# Designing a minibinder against UvsY

Target sequence, UvsY: MNLETIQEMWSKDSIIDPDELHTASLDVPRLHSKYFQLYNDLKLLRARAKKVQQSVYHERHLYYSGKAEPEIYEKDPFPYKVREKDALQRYLDADEKLTTALLKVEYYDVMLDYLTDIIKVVQNRTFQIKNAIDWQKFIRGYDS

Starting binder sequence: MSNPNSPYARLYRSIRRQKRDGESDDAFAERLIEAARRRGSDDVEMLENLRGDLPTIIRMALR

This is the structural model for those sequences.
Amino acid sequence: MNLETIQEMWSKDSIIDPDELHTASLDVPRLHSKYFQLYNDLKLLRARAKKVQQSVYHERHLYYSGKAEPEIYEKDPFPYKVREKDALQRYLDADEKLTTALLKVEYYDVMLDYLTDIIKVVQNRTFQIKNAIDWQKFIRGYDS
Amino acid sequence: MSNPNSPYARLYRSIRRQKRDGESDDAFAERLIEAARRRGSDDVEMLENLRGDLPTIIRMALR
């Protein structure tokens, strides 16, 4: 699941046919369930990605402070033991593995924010359809 | 003030520290993917799956 896929789904689901307002109104619970389930699934995946990010943070903190297992330094040498707190944070800020883990969590947050906006629109869809019906009644019901 | 130790604050600092002057967001995203490929990272497949969205995420983090 990626942001483009969610955008494609919504581009189709956001259409309200003005000639089928009754059908659109009855479909609102299904649309809500669809996007709420997706929201909950991604929220769980974000929680897992957050745990990985925390694990990577700990791993890289040990590495730059000289406290990782000797096998780690044999594969990826780092001949320093960074002890000063501000210097250690600068190494962590430059770490590509930690940056990737952080990006993964942020990507889930972007998708979840988009789904939150979609769910708000779906929740308001009943008012949008009522307004369209009221406008049709106004034009047609009062023209005679 | 914002929390300087939050994951968002670190992501912001990480991008600022690693992205080069004059480098586009697209170029930086491709460089991250290539670096992951060079280190044999399990993250390569993840980064490639979200490749089209990486520049957007980077821009949002820089705000």

All structures and effects on binding here are a prediction model's presumably reasonable guesses, not measurements.

## Contacts from the three binder helices

What happens when the binder takes both Gln18 to Lys and Asp42 to Glu? Gln18, in helix 1, touches target Ala94 and hydrogen-bonds to target Thr99 and the Asp93 backbone, while loop residue Asp42 has no steady contact.

The pair scores far below the starting design, with no reliable binding pose. Losing the glutamine's hydrogen bonds may be responsible, but this trial cannot separate the mutations.

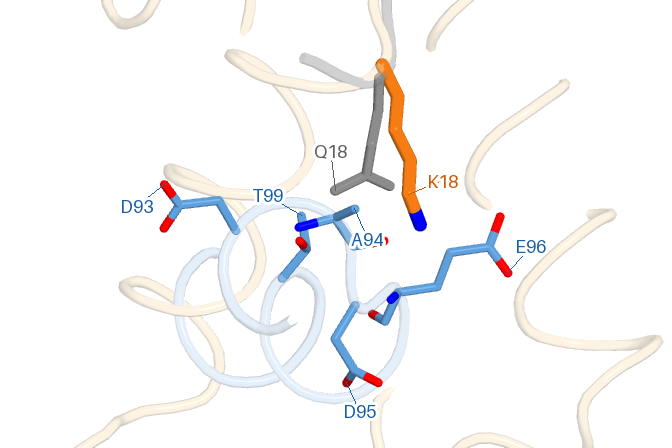
Gln18 to Lys, overlaid on the earlier pose near target Asp93, Ala94 and Thr99, with the old side chain gray, the new one orange and target residues blue. The close-ups each come from a single predicted structure, whose polar contacts are dashed; the text counts only contacts that most of the models share.

How does helix 3 respond to Met46 to Gln with Leu50 to Gln? The original residues lie against target Lys104 and Tyr107, respectively.

The change is predicted to impair binding severely, and the binder cannot be placed with confidence. Polar amides probably cover a lysine's hydrocarbon stem and a tyrosine's ring poorly.

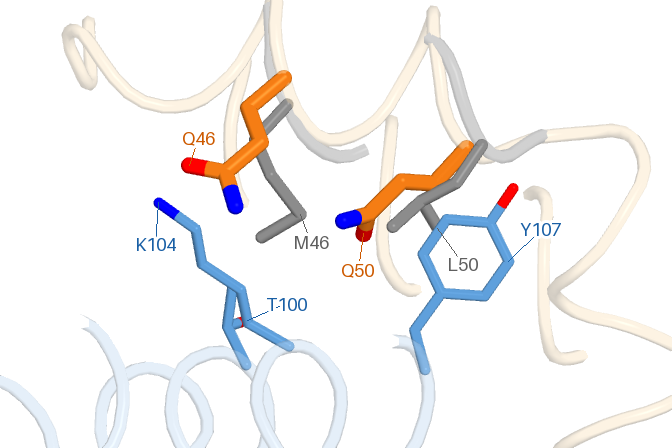
Met46 to Gln and Leu50 to Gln, overlaid on the earlier pose near target Lys104 and Tyr107.

What about Leu11 to Met with Arg17 to Glu, in helix 1? Leu11 touches target Leu102, Leu103 and Glu106, and Arg17 touches target Arg90, Asp93 and Ala94.

This trial is predicted to be strongly deleterious and yields no dependable pose. Glutamate might trade repulsion from target Arg90 for repulsion from Asp93, or the flexible methionine might loosen the packing.

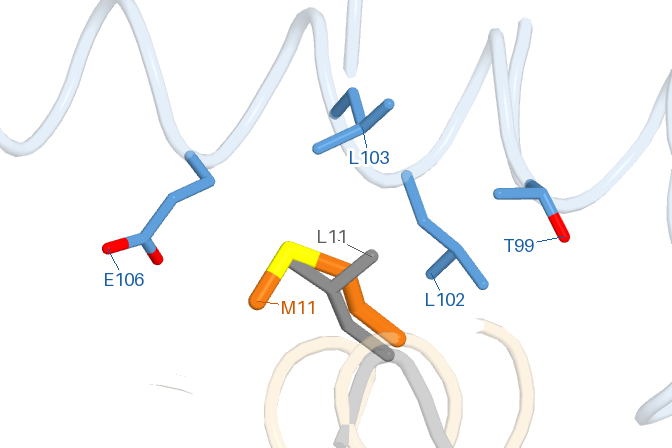
Leu11 to Met beside target Leu102, Leu103 and Glu106.

What follows from Pro7 to Ile with Arg39 to Pro? Pro7, in helix 1, grazes target Lys50 and Leu102, while Arg39, in helix 2, forms a salt bridge with target Glu96.

The variant scores far below the start, and its placement is uncertain. Proline cannot keep the salt bridge and may distort helix 2, though Ile7 could also contribute.

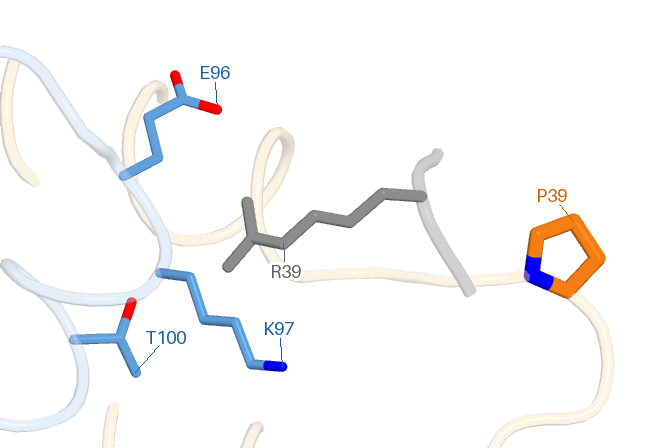
Arg39 to Pro, overlaid on the earlier pose near target Glu96, Lys97 and Thr100.

What does Asp53 to Tyr do in helix 3? The aspartate touches target Leu3 and Tyr107, hydrogen-bonding to the latter.

It is predicted to improve binding and enters the parent sequence, the best design so far, on which each trial builds. Tyr53 rests on target Val110, which binder Met60 leaves. Binder Leu54 now reaches target Leu103, and binder Arg39 reaches target Lys97 and Thr100, so the benefit may come from a wider adjustment.

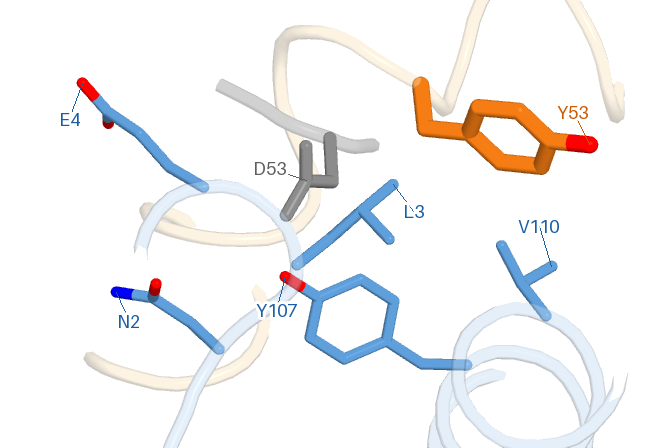
Asp53 to Tyr beside target Leu3, Tyr107 and Val110.

How does Gln18 to Lys fare alone? The glutamine still hydrogen-bonds to target Thr99 and the Asp93 backbone.

It scores far below the parent sequence, with no trustworthy pose. In this arrangement, the amide's hydrogen bonds appear to anchor helix 1.

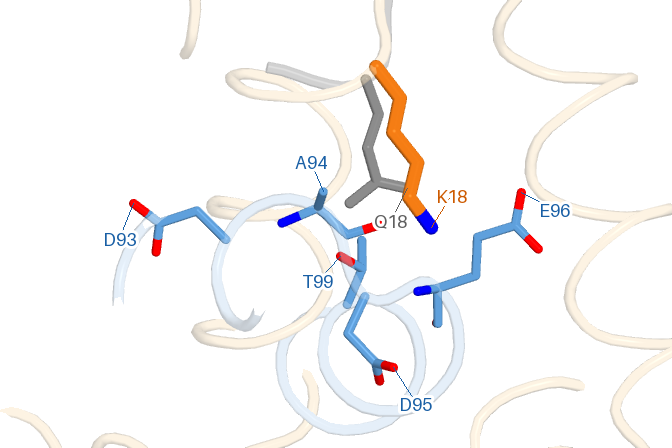
Gln18 to Lys, overlaid on the earlier pose near target Asp93, Ala94 and Thr99.

Does Leu54 to Ile matter? This helix 3 leucine leans on target Leu103.

The mutation is predicted to be deleterious. Ile54 makes no lasting contact, perhaps because branching nearer the backbone draws its bulk away from the target.

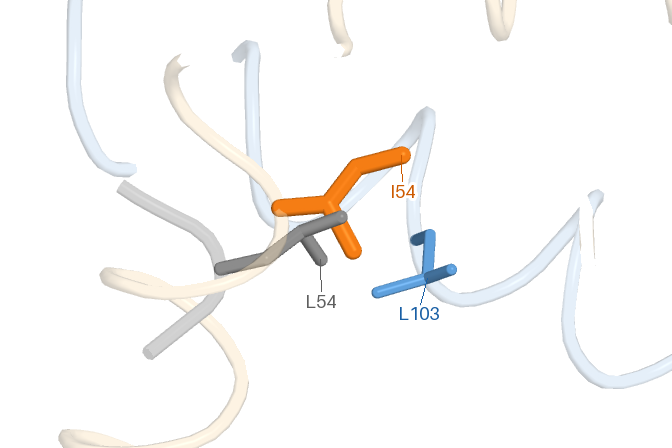
Leu54 to Ile beside target Leu103.

What comes of Arg31 to Met with Asp43 to Gln? Arg31, in helix 2, just brushes target Glu96. Asp43, in helix 3, touches target Thr100 and forms a salt bridge with target Lys104.

Predicted binding is greatly impaired, and no convincing pose emerges. Both mutations remove a charge that complements the nearby target surface, so either could be responsible.

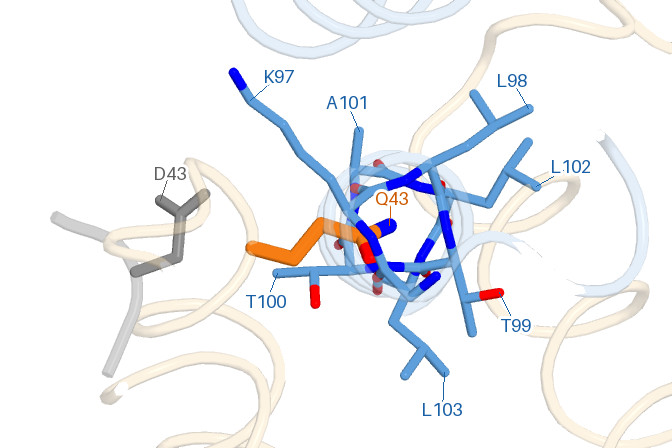
Asp43 to Gln, overlaid on the earlier pose near the target helix around Thr100.

## Along the target from Gln89 to Asp113

What is the effect of Arg10 to Tyr in helix 1? The arginine hydrogen-bonds to target Gln89, forms a salt bridge with target Asp93 and touches target Leu98 and Leu102.

The variant scores below the parent sequence. Tyr10 keeps only target Leu102. The lost polar contacts probably explain the drop, even though binder Arg17 takes over the bridge to Asp93.

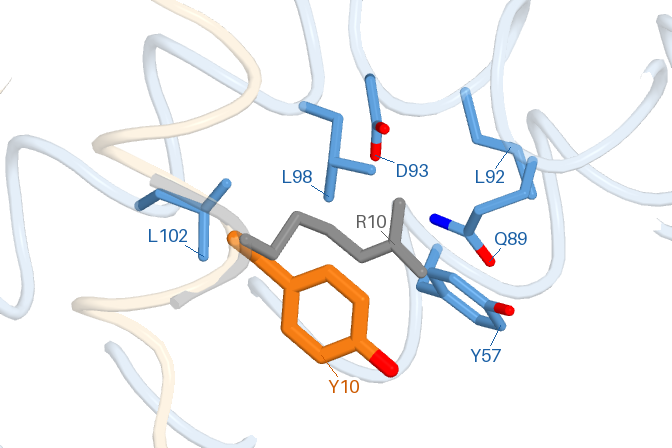
Arg10 to Tyr beside target Gln89, Asp93 and Leu102.

What if helix 1 takes Ser14 to Thr and Gln18 to Ile? Both original residues hydrogen-bond to the target's Asp93 backbone and contact its Thr99.

The pair scores far above the parent sequence and is carried forward. The pose shifts: Thr14 meets target Leu102 and Leu103 and hydrogen-bonds to Glu106, while Ile18 covers target Ala94 and Thr99. Binder Pro7 reaches target Val110 and Asp113, and binder Arg10 pairs with target Asp109. The added hydrocarbon seems to suit this new seating, though neither mutation can be credited alone.

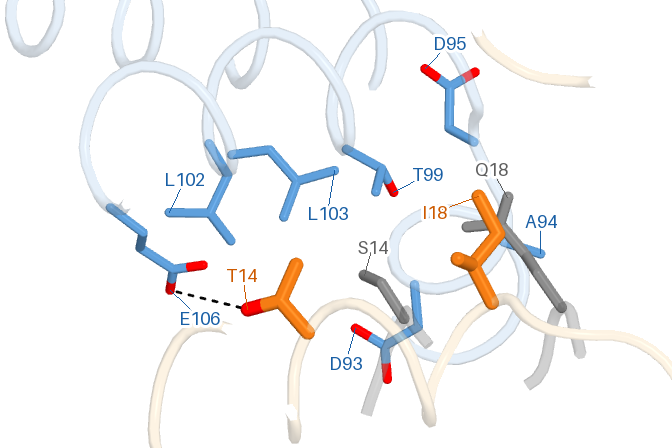
Ser14 to Thr and Gln18 to Ile beside target Ala94, Thr99, Leu102, Leu103 and Glu106.

How does this pose respond to Leu11 to Ala with Ile18 to Lys? Leu11 now touches target Leu103, Glu106 and Tyr107, and Ile18 touches target Ala94 and Thr99.

The trial is predicted to be neutral, and the parent sequence stays. Ala11 scarcely reaches the target, but Lys18 touches target Thr99 and makes a salt bridge and a backbone hydrogen bond with Asp93. Gain and loss may cancel, and tolerance of lysine here apparently depends on its surroundings.

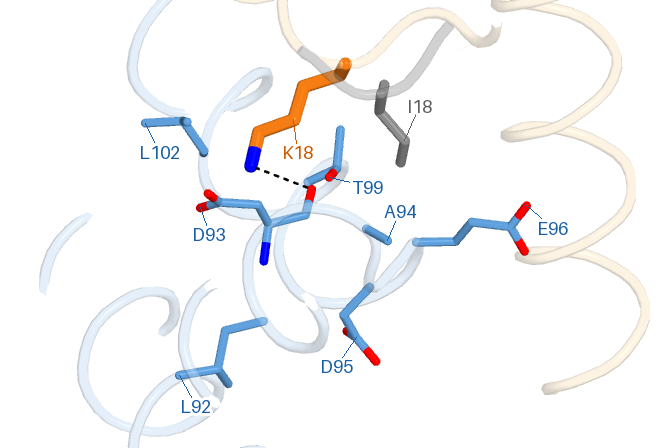
Ile18 to Lys beside target Asp93 and Thr99.

What about Arg39 to Met, where the arginine now rests against target Lys97?

This mutation is predicted to be strongly deleterious. Met39 touches the same residue, so the contacts do not explain the result. Longer-range attraction between the arginine and target Glu96 is one possibility.

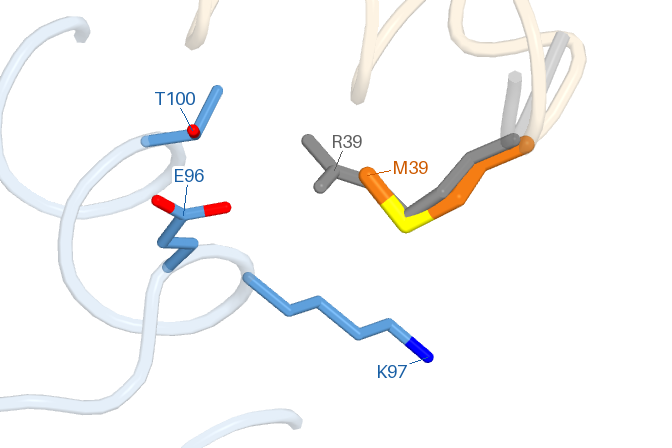
Arg39 to Met beside target Glu96, Lys97 and Thr100.

## Around target Tyr107 and Thr99

What results from Leu11 to Ile with Tyr53 to Asp? Leu11 contacts target Leu103, Glu106 and Tyr107. Tyr53 now lies against target Leu3, Glu4 and Gln7, hydrogen-bonding to the last.

Together they are predicted to be beneficial, and both join the parent sequence. Ile11 keeps the same partners. The restored Asp53 hydrogen-bonds to target Tyr107 and the backbone of Leu3 and Glu4, despite Glu4's like charge. Binder Asn49 and Ile57 also gain contacts with Tyr107, so closer engagement of that tyrosine may explain the pair's advantage.

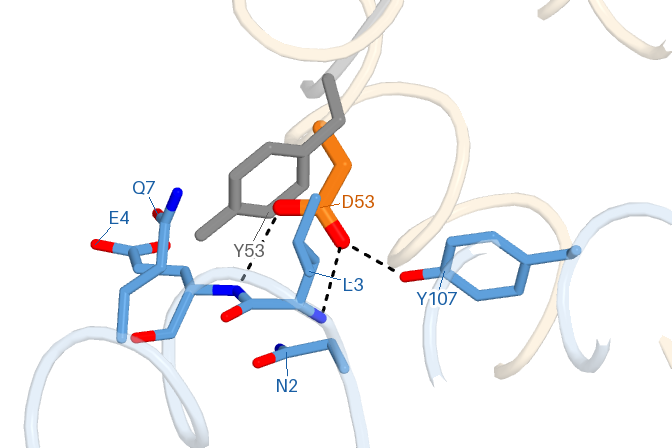
Tyr53 to Asp beside target Leu3, Glu4, Gln7 and Tyr107.

Do Ile18 to Val and Arg38 to Lys change anything? Ile18 touches target Thr99, while Arg38, in helix 2, has no steady partner.

The variant scores about level with the parent sequence and is not kept. Val18 touches target Asp93 and Thr99, and Lys38 remains unengaged, suggesting that a smaller branched residue can serve at position 18.

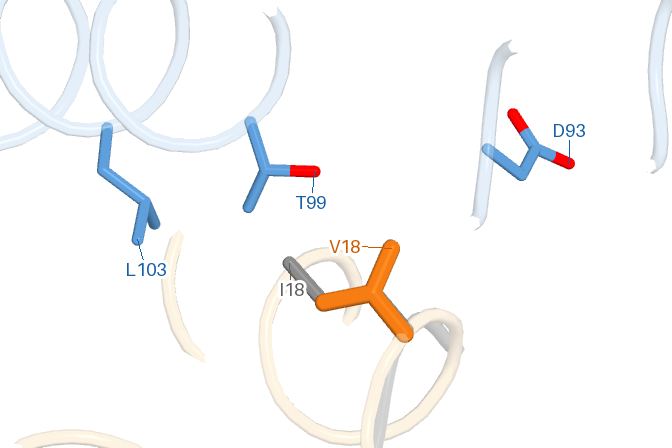
Ile18 to Val beside target Asp93 and Thr99.

How does Ile11 to Trp fare, where the isoleucine meets target Leu103, Glu106 and Tyr107?

It is predicted to impair binding. Trp11 retains those partners, and binder Ile15 and Ile18 even gain contacts, which leaves the decline unexplained. The large ring may fit awkwardly.

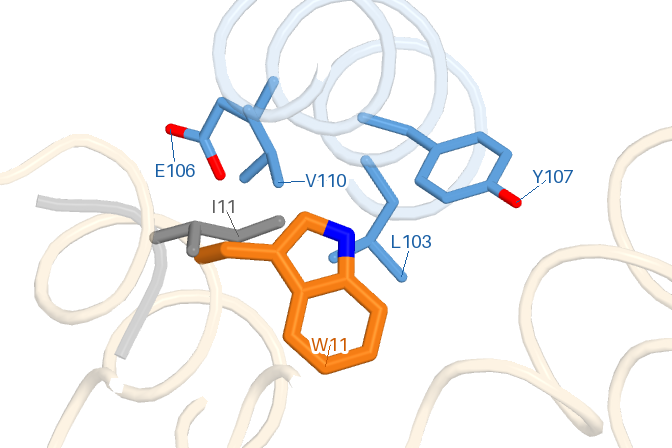
Ile11 to Trp beside target Leu103, Glu106 and Tyr107.

What if Ile18 to Val comes with Met46 to Leu? Ile18 rests on target Thr99, and Met46 spans target Lys104 and Tyr107.

This pair scores far below the parent sequence, without a reliable pose. Val18 was tolerated alongside Lys38, so suspicion falls on Leu46, which lacks methionine's reach and flexibility, although it is not tested alone.

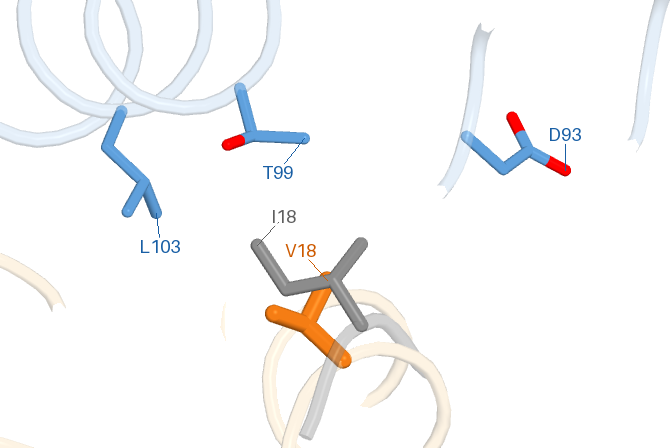
Ile18 to Val, overlaid on the earlier pose near target Asp93 and Thr99.

What happens with Asp43 to Asn and Asp53 to Gln? Asp43 forms a salt bridge with target Lys104, and Asp53 hydrogen-bonds to target Tyr107 and the backbone of Leu3 and Glu4.

The predicted effect is neutral, so the parent sequence stands. Asn43 touches target Thr100 and hydrogen-bonds to Lys104, while Gln53 touches target Leu3 and hydrogen-bonds to Gln7. These bonds may offset the lost salt bridge and the reduced contact with target Tyr107.

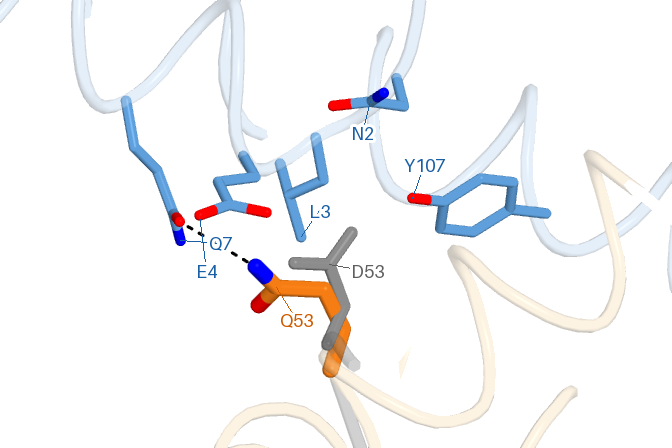
Asp53 to Gln beside target Leu3, Gln7 and Tyr107.

## The whole interface

The best design carries Leu11 to Ile, Ser14 to Thr and Gln18 to Ile, with position 53 back at Asp. It scores far above the start, and its interface is confidently predicted.

Final binder sequence: MSNPNSPYARIYRTIRRIKRDGESDDAFAERLIEAARRRGSDDVEMLENLRGDLPTIIRMALR

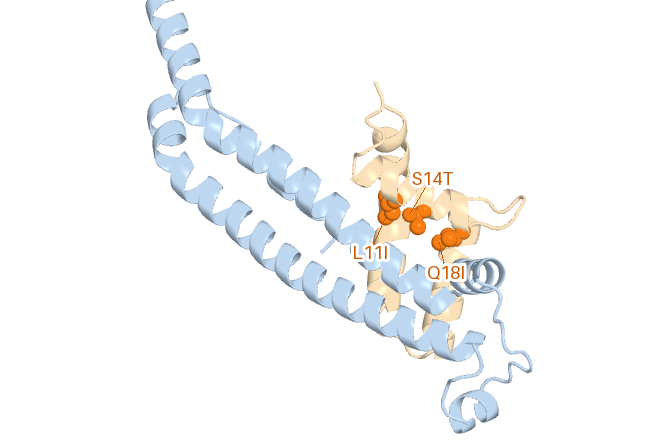
The final complex, with the target pale blue, the binder pale orange and side chains that differ from the start as orange spheres.

The predictions favor a binder that covers the UvsY helix from Thr99 to Val110 with mostly nonpolar side chains. On binder helix 1, that means compact, branched residues at 11, 14 and 18, with Thr14 also hydrogen-bonding to target Glu106. On helix 3, it means keeping Met46 and Leu50 against target Tyr107, and leucine at 54.

Around this core they favor complementary polar groups: binder Arg10 by target Asp109, binder Arg31 and Arg39 near target Glu96, and binder Asp43 by target Lys104. Position 53 suits a hydrogen-bonding residue facing the target's N-terminus, and Asn43 with Gln53 does about as well as the aspartates.

They disfavor aromatic rings at binder positions 10 and 11, isoleucine at 54, replacing Arg39, and the tested pairs that remove Met46. Preferences at 18 and 53 vary with the rest of the design, so they are worth rechecking whenever the pose shifts.